# Fitting a minibinder to ketosteroid isomerase

The starting design is an 87-residue minibinder that lays its third and fourth helices against a mostly helical patch of its target, ketosteroid isomerase from Caulobacter.

Target sequence: MSAAEPVRLATLAAAQRYVDAWVAGDFPAMMAAYSDDFVLHWFGQNPFARTYEGREAAIGALMEFTRRTGRRLLAVVDVMAGAERATVIVREQITVGEETREIERTLVYRVANDQLAECWVYDQDQRFIDRALSA

Starting binder sequence: MDREELRRRIEEILRDAEASPDLSAATIGRAARRVLIAMGEFDPSERDGEVVRALLWFLAEEGETSSRFSRESAKVFLRLALRALSR

Modelled complex:
């Protein structure tokens, strides 16, 4: 067993470094946490529902989402890790028109070489997100 | 504005920020907003253009409004935009 625990802790550490940088607004540290070939998977029925290959495209999509919705981090609910995957649960504030909601997002990361290599975004309220990104 | 001119303008902002340690995130953000305005008059409709617009928008918004947004963060966004234009 002991061989698996160091791997899990390294995976957790990679995710925790990113989360700490996010909370601090430390973009140099956030960029350092992502691999150059980072891949983002976004789901739903909206123009953003596709795969973004490369760190620049992924961050661009996240910033455009922020521009459209005023997205703001409210809390990091949990950070969990297995051998090669980490899960980060956050609560964010989203506004579309005059409707403001707090939503939970679950971010599953694949970790490789102590960096975040891939992410799958799961939204609690996909219908609201689809509306927000389609407006 | 075409892709080459956009790249040159972003490079100039980054160059100025690297040469002048006193150049604040707010000043860098205002420069980025001026590029955004110029892009609005010339929209290439490319995926790279969409990426660059989003990155510069965030830089401009955070640089001008957030006390937590550092000049080092501003430079990160300029470099990301240049990487997107180099692809």
């Amino acid at each position: 067993m002991s061989a698996a625990e160091p791997v899990r802790l390294a995976t957790l550490a990679a995710a925790q470094r990113y989360v700490d940088a996010w909370v601090a607004g430390d973009f140099p540290a956030m960029m350092a946490a992502y691999s150059d070939d980072f891949v983002l998977h976004w789901f739903g029925q909206n123009p953003f529902a596709r795969t973004y290959e490369g760190r620049e495209a992924a961050i661009g999509a996240l910033m455009e989402f922020t521009r459209r919705t005023g997205r703001r981090l409210l809390a990091v609910v949990d950070v969990m890790a297995g051998a090669e995957r980490a899960t980060v649960i956050v609560r964010e504030q989203i506004t579309v028109g005059e409707e403001t909601r707090e939503i939970e997002r679950t971010l599953v990361y694949r970790v490789a070489n102590d960096q975040l290599a891939e992410c799958w975004v799961y939204d609690q309220d996909q219908r609201f997100i689809d509306r927000a990104l389609s407006a | 504005m075409d892709r080459e001119e956009l790249r040159r303008r972003i490079e100039e902002i980054l160059r100025d920020a690297e040469a002048s340690p006193d150049l604040s995130a707010a000043t860098i953000g205002r420069a980025a907003r001026r590029v955004l305005i110029a892009m609005g008059e010339f929209d290439p409709s490319e995926r790279d253009g969409e990426v660059v617009r989003a990155l510069l928008w965030f830089l401009a918004e955070e640089g001008e409004t957030s006390s937590r947004f550092s000049r080092e963060s501003a430079k990160v966004f300029l470099r990301l935009a240049l990487r997107a234009l180099s692809r």

Binder residues Leu55, Phe58, Phe77 and Leu80 cover a nonpolar surface formed by the target's Phe27, Met31, Ile59 and Met63. Around it lie charged target residues, including Arg50, Glu56 and Arg67. Every replacement below is in the binder. All structures and binding effects here are computed predictions, not measurements.

## Step 1: Leu55Asn, Phe77Ile, Leu80Gln

Problem: Leu55, on helix 3, touches target Ile59. On helix 4, Phe77 meets target Phe27 and Met63, and Leu80 meets target Met31, Glu56 and Ile59. Would these replacements hurt the binder's grip?

Solution: Yes, predicted binding is far weaker than at the start, and no reliable pose emerges. Polar amides probably make poor cover for a greasy surface, though the smaller residue at 77 may also contribute.

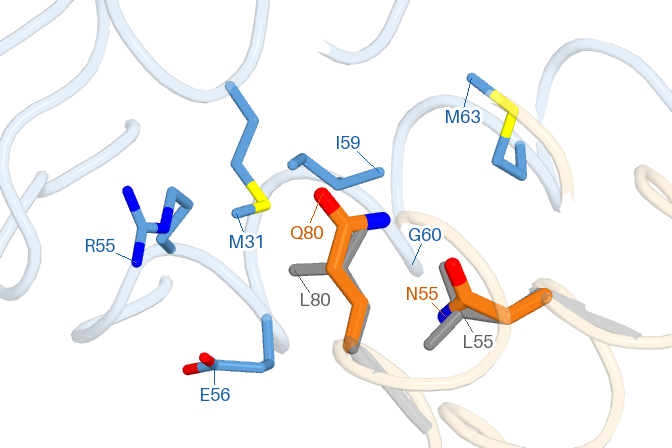
Leu80Gln and Leu55Asn overlaid on the earlier pose, with old side chains gray, new ones orange, and target residues, including Met31, Glu56 and Ile59, blue. Each close-up shows one of several predicted models, with close polar atoms joined by dashes; the discussion ignores those that don't recur across predictions.

## Step 2: Trp57Arg, Arg68Pro, Arg83Gln

Problem: Trp57, on helix 3, lies against target Thr66 and Arg67. Loop residue Arg68 hydrogen-bonds to the target backbone at Val23 and Ala24, and Arg83, on helix 4, forms a salt bridge with target Glu56. Do these replacements disrupt association?

Solution: Yes, modelled association is severely disrupted, and the binder's placement becomes uncertain. Plausibly, proline cannot donate those hydrogen bonds, glutamine forfeits the charge pair, and the new arginine repels target Arg67.

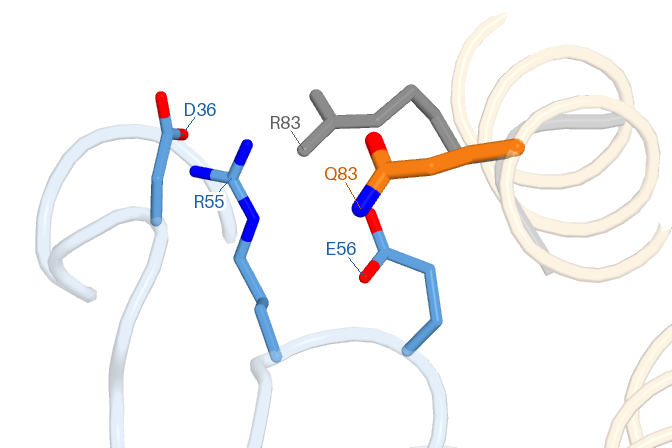
Arg83Gln overlaid on the earlier pose, near target Asp36, Arg55 and Glu56.

## Step 3: Asp2Thr, Leu23Met, Val51Thr

Problem: Loop residues Asp2 and Leu23 make no lasting contact with the target, while Val51, on helix 3, rests against target Glu56 and Ala57. What is the verdict on replacing all three?

Solution: Beneficial, by prediction, and this becomes the best design so far. Thr51 only grazes target Glu56, Ala57 and Gly60, and the other two stay out of the interface. Threonine keeps valine's shape but has a hydroxyl, which may suit this polar edge. No single replacement can claim the gain.

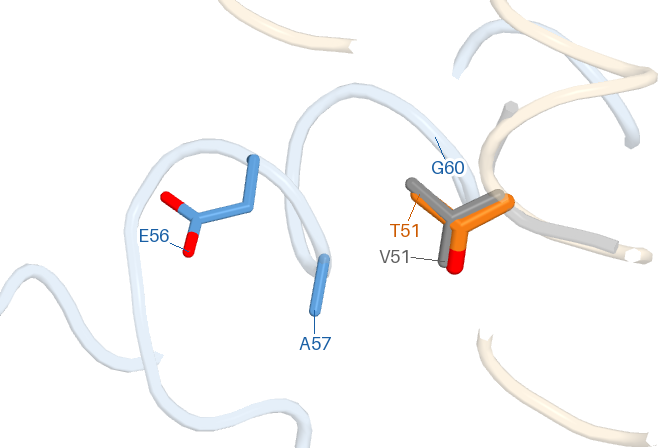
Val51Thr beside target Glu56, Ala57 and Gly60.

## Step 4: Phe69Tyr, Arg83Gly, Arg87His

Problem: Loop residue Phe69 touches target Phe27. Arg83 and the terminal Arg87 both contact target Glu56, the latter through a salt bridge. After these replacements, how well does the binder bind?

Solution: Probably far less well than the best design so far, and the prediction settles on no pose. Losing both arginines likely leaves target Glu56 without a charged partner on the binder, and glycine may loosen helix 4.

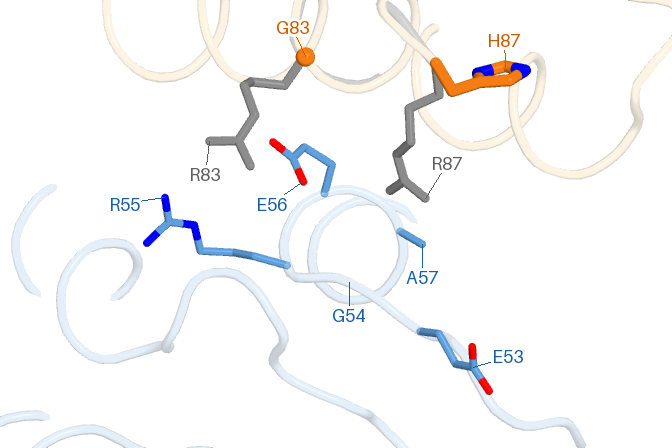
Arg87His and Arg83Gly near target Arg55, Glu56 and Ala57.

## Step 5: Arg68Asp, Ser73Asp

Problem: Arg68 hydrogen-bonds to the backbone of target Val23 and Ala24, and Ser73, on helix 4, sits against target Phe27. Judge the double aspartate variant: does binding drop?

Solution: Yes, predicted binding drops steeply, leaving no trustworthy pose. Aspartate cannot donate hydrogen bonds to backbone carbonyls, and burying its charge against a phenyl ring is probably costly.

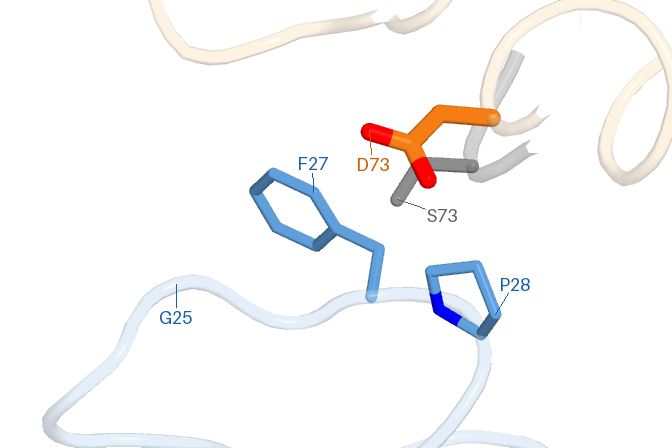
Ser73Asp beside target Gly25, Phe27 and Pro28.

## Step 6: Leu55Met, Arg68Val, Phe69Tyr

Problem: Leu55 touches target Ile59 and Gly60, Arg68 bonds to the target backbone, and Phe69 meets target Phe27. Would this variant hurt the binder's grip?

Solution: Yes, it is expected to weaken binding greatly, and its position is unresolved. Valine's side chain cannot hydrogen-bond, which may matter. Phe69Tyr also featured in step 4, so the added hydroxyl is another suspect.

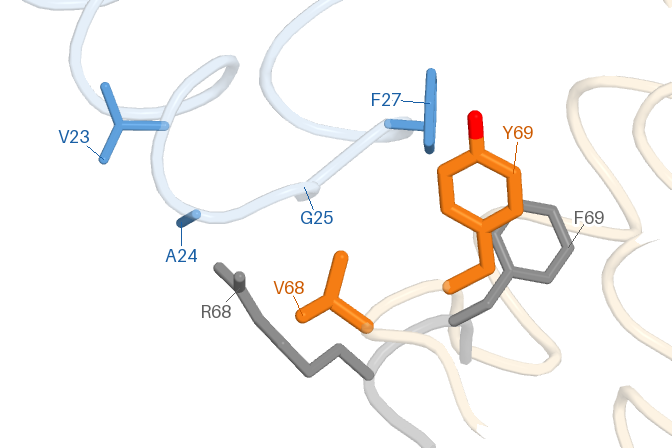
Arg68Val and Phe69Tyr overlaid on the earlier pose, near target Val23, Ala24 and Phe27.

## Step 7: Trp57Leu, Val76Ala

Problem: Trp57 lies against target Thr66 and Arg67, and Val76, on helix 4, against target Pro28 and Met31. Does shrinking both disrupt association?

Solution: No, association is predicted to improve, and both replacements join the best design so far. Leu57 still touches target Arg67, and Ala76 target Met31. Binder Glu61 gains a salt bridge to target Arg67, Phe77 reaches target Met31, and Thr51 settles against target Ala57, while Ala54 loses target Glu64. Either smaller side chain may let its neighbours fit more closely.

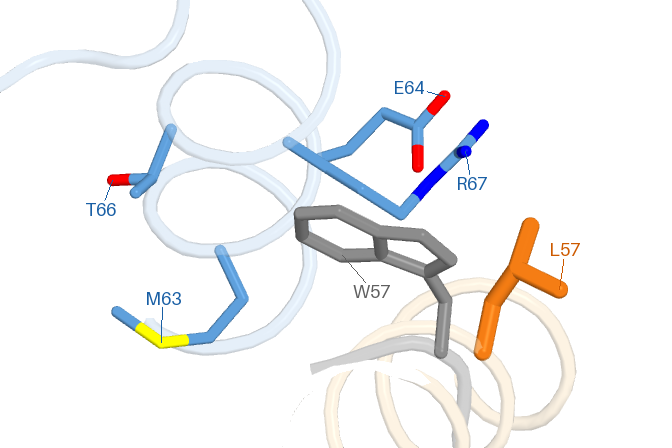
Trp57Leu beside target Met63, Glu64, Thr66 and Arg67.

## Step 8: Ala54Ser, Phe77Ile, Leu80Tyr

Problem: Ala54, on helix 3, faces target Gly60. Phe77 spans target Phe27, Met31 and Met63, and Leu80 touches target Met31, Glu56 and Ile59. What is the verdict on this trio?

Solution: Strongly detrimental, by prediction. Ser54 keeps its contact and Tyr80 adds target Arg55, but Ile77 retains only target Met63, and Ala76 loses target Met31. Thinner coverage of the nonpolar patch is the likely cost.

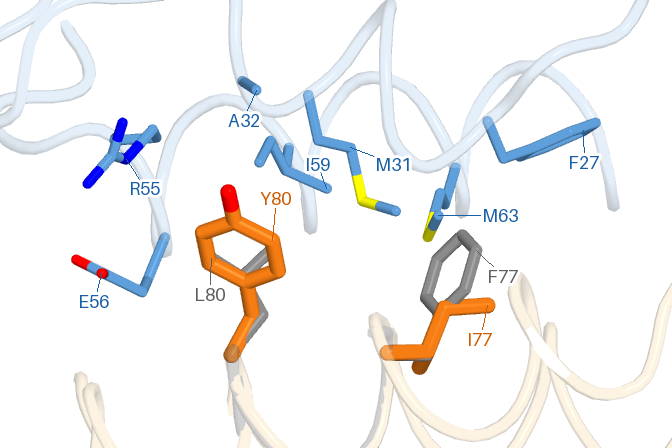
Leu80Tyr and Phe77Ile among target Phe27, Met31, Arg55, Ile59 and Met63.

## Step 9: Glu72His, Ala76Phe, Arg83Ala

Problem: Along helix 4, Glu72 brushes target Pro28, Ala76 touches target Met31, and Arg83 pairs with target Glu56. After these replacements, how well does the binder bind?

Solution: Probably much less well, with no dependable pose computed. Phenylalanine may crowd a site that accommodates valine or alanine, and alanine at 83 cannot form a salt bridge.

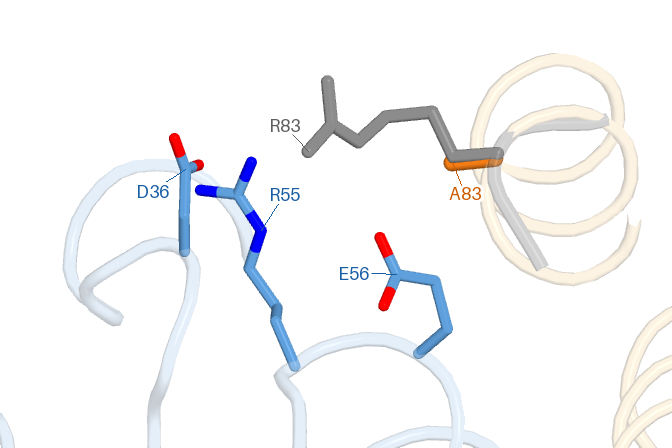
Arg83Ala overlaid on the earlier pose, near target Asp36, Arg55 and Glu56.

## Step 10: Glu50Asp, Phe77Thr, Leu80Asn

Problem: Glu50, on helix 3, forms a salt bridge with target Arg50, while Phe77 and Leu80 cover the patch around target Met31. Judge this variant: does binding drop?

Solution: Yes, computed binding falls sharply, and the binder sits differently. Asn80 hydrogen-bonds to target Asp78 and touches target Ile89, while Asp50 skims target Tyr122 and Thr77 skims target Met80. Small polar residues presumably cannot hold the original patch.

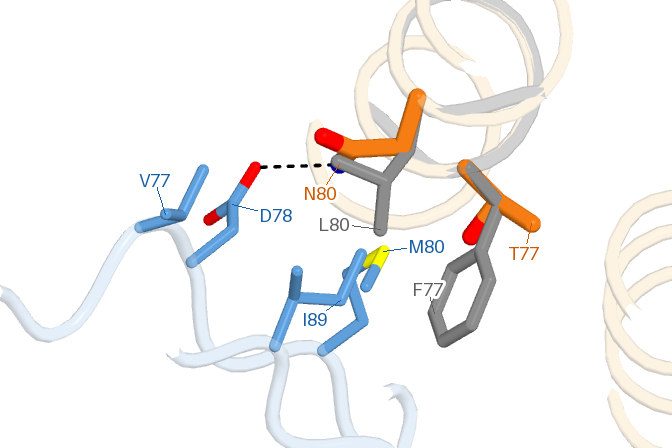
Leu80Asn and Phe77Thr near target Asp78, Met80 and Ile89, with the earlier binder overlaid on the variant's pose.

## Step 11: Phe58Leu, Phe77Tyr, Arg87Glu

Problem: Phe58, on helix 3, contacts target Phe27, Met63 and Thr66. Phe77 shares that patch, and Arg87 pairs with target Glu56. Would these replacements hurt the grip?

Solution: Yes, modelled binding weakens greatly, without a convincing pose. Leucine may underfill the core, tyrosine may bury a hydroxyl there, and Glu87 could repel target Glu56.

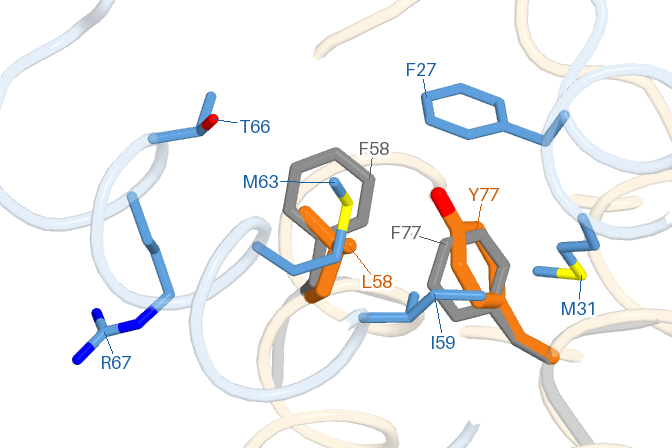
Phe58Leu and Phe77Tyr overlaid on the earlier pose, near target Phe27, Met31 and Met63.

## Step 12: Arg47Glu, Leu57Gln, Phe58Arg

Problem: On helix 3, Arg47 lies against the like-charged target Arg50, Leu57 touches target Arg67, and Phe58 meets target Phe27, Met63 and Thr66. Does this combination disrupt association?

Solution: Yes, predicted association suffers badly, and no clear placement is found. Any charge relief from Glu47 is probably outweighed by pushing arginine into the nonpolar core.

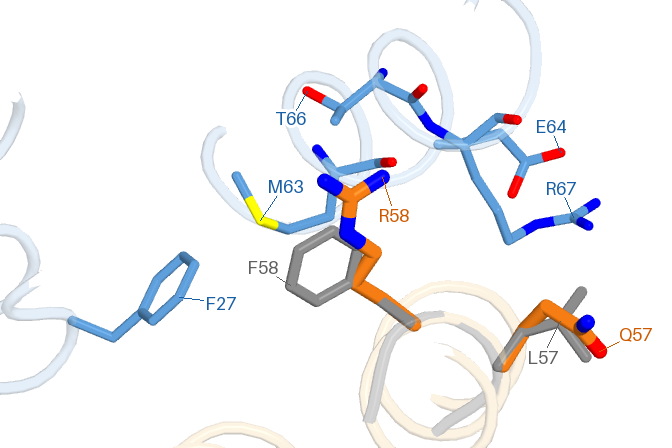
Phe58Arg and Leu57Gln overlaid on the earlier pose, near target Phe27, Met63 and Arg67.

## Step 13: Glu61Asp, Phe77Met

Problem: Glu61, on helix 3, lies along target Arg67 and pairs with its charge. Phe77 touches target Phe27, Met31 and Met63. What is the verdict on these replacements?

Solution: Highly detrimental, by prediction. Asp61 keeps the salt bridge but loses the close packing, and Met77 touches only target Phe27. Preserving charge and greasiness seems insufficient without the same reach and shape.

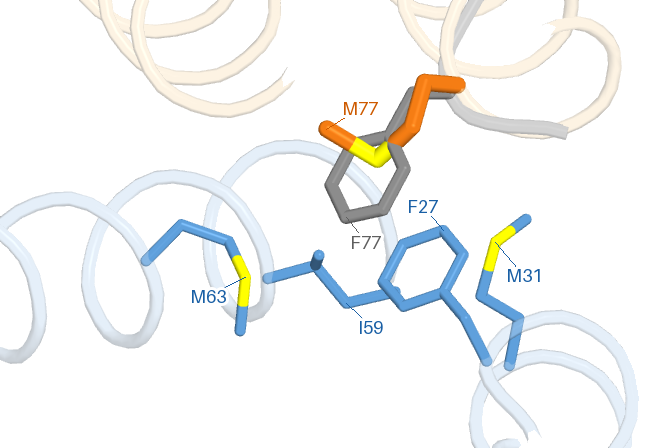
Phe77Met among target Phe27, Met31, Ile59 and Met63.

## Step 14: Leu55Ile, Phe58Met, Arg83Tyr

Problem: Leu55 rests on target Ile59 and Gly60, Phe58 meets target Phe27, Met63 and Thr66, and Arg83 pairs with target Glu56. After these replacements, how well does the binder bind?

Solution: Probably far less well, and the modelled pose is unreliable. Altered branching at 55, the missing ring at 58 and the lost charge at 83 could each contribute.

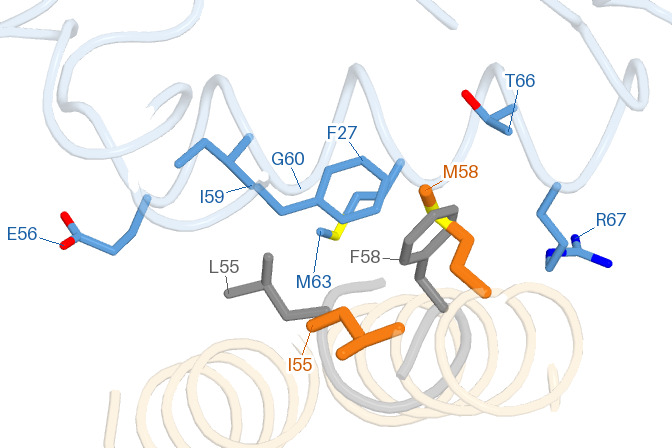
Phe58Met and Leu55Ile near target Phe27, Ile59, Gly60 and Met63.

## Step 15: Thr51Tyr, Ala54His

Problem: Thr51 sits against target Glu56 and Ala57, and Ala54 against target Gly60. Judge this variant: does binding drop?

Solution: Yes, predicted binding plunges, and the binder finds no settled position. The target's alanine and glycine allow helix 3 to approach closely, so bulky rings likely wedge the surfaces apart.

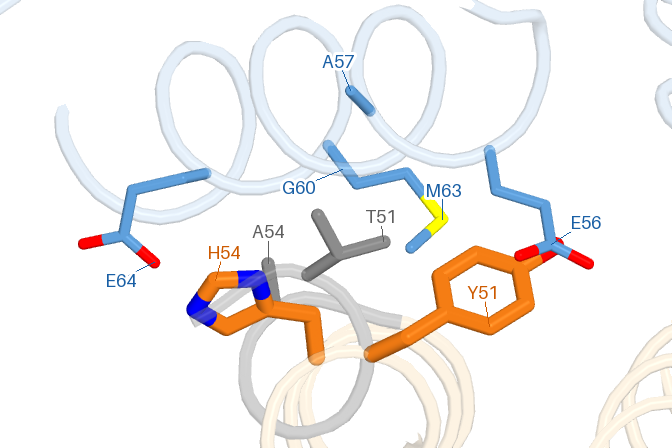
Ala54His and Thr51Tyr near target Glu56, Ala57 and Gly60.

## Step 16: Glu61Lys, Glu72Arg

Problem: Glu61 pairs with target Arg67, and Glu72 lightly brushes target Pro28. Does reversing both charges disrupt association?

Solution: Yes, computed association is heavily disrupted. The pose changes, and neither new residue keeps a stable target contact. Repulsion between Lys61 and target Arg67 is a plausible cause.

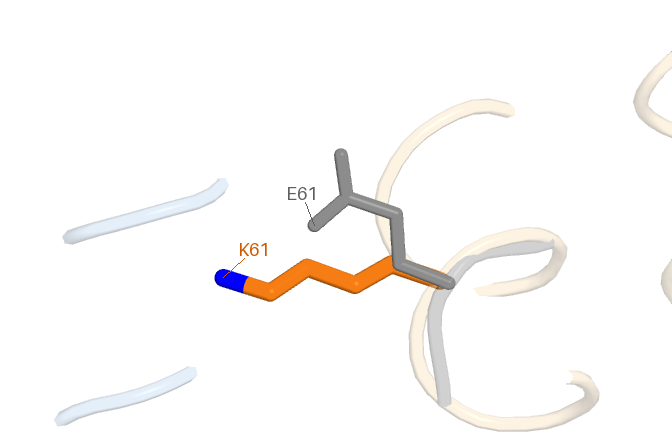
Glu61Lys, with the earlier binder overlaid on the variant's pose and no target residue near enough to draw.

## What this target wants

The best design overall comes from step 7. It carries Asp2Thr, Leu23Met, Val51Thr, Trp57Leu and Val76Ala, has a confidently modelled interface, and is predicted to bind far better than the start.

Final binder sequence: MTREELRRRIEEILRDAEASPDMSAATIGRAARRVLIAMGEFDPSERDGETVRALLLFLAEEGETSSRFSRESAKAFLRLALRALSR

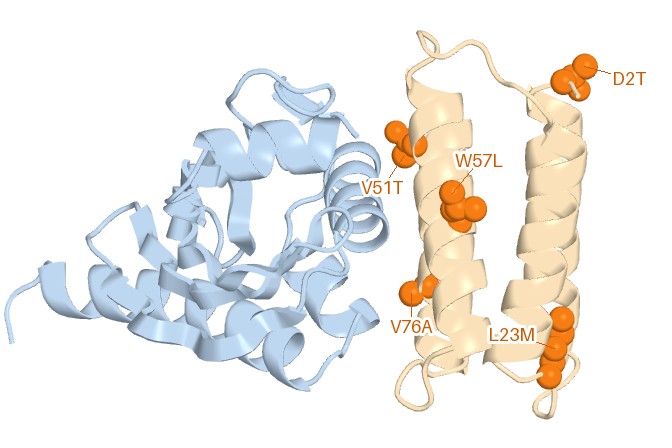
The final complex, with the target pale blue, the binder pale orange, and side chains that differ from the start as orange spheres.

Because every step combines replacements, preferences at single positions are inferences. The predictions favor a nonpolar binder core of Phe58, Phe77, Leu55 and Leu80 over target Phe27, Met31, Ile59 and Met63, with binder Phe69 and Ser73 alongside. Around it, they favor modest side chains: threonine at 51, alanine at 54 and 76, and leucine at 57. At the rim they favor complementary charges, with binder Glu61 facing target Arg67, and binder Arg83 and Arg87 facing target Glu56.

The predictions argue against polar or charged residues in the core, bulky rings at binder positions 51, 54 and 76, and removing or reversing those rim charges. Even similar side chains deserve caution in the core, since every variant that replaces binder Phe58 or Phe77 is predicted to bind far worse.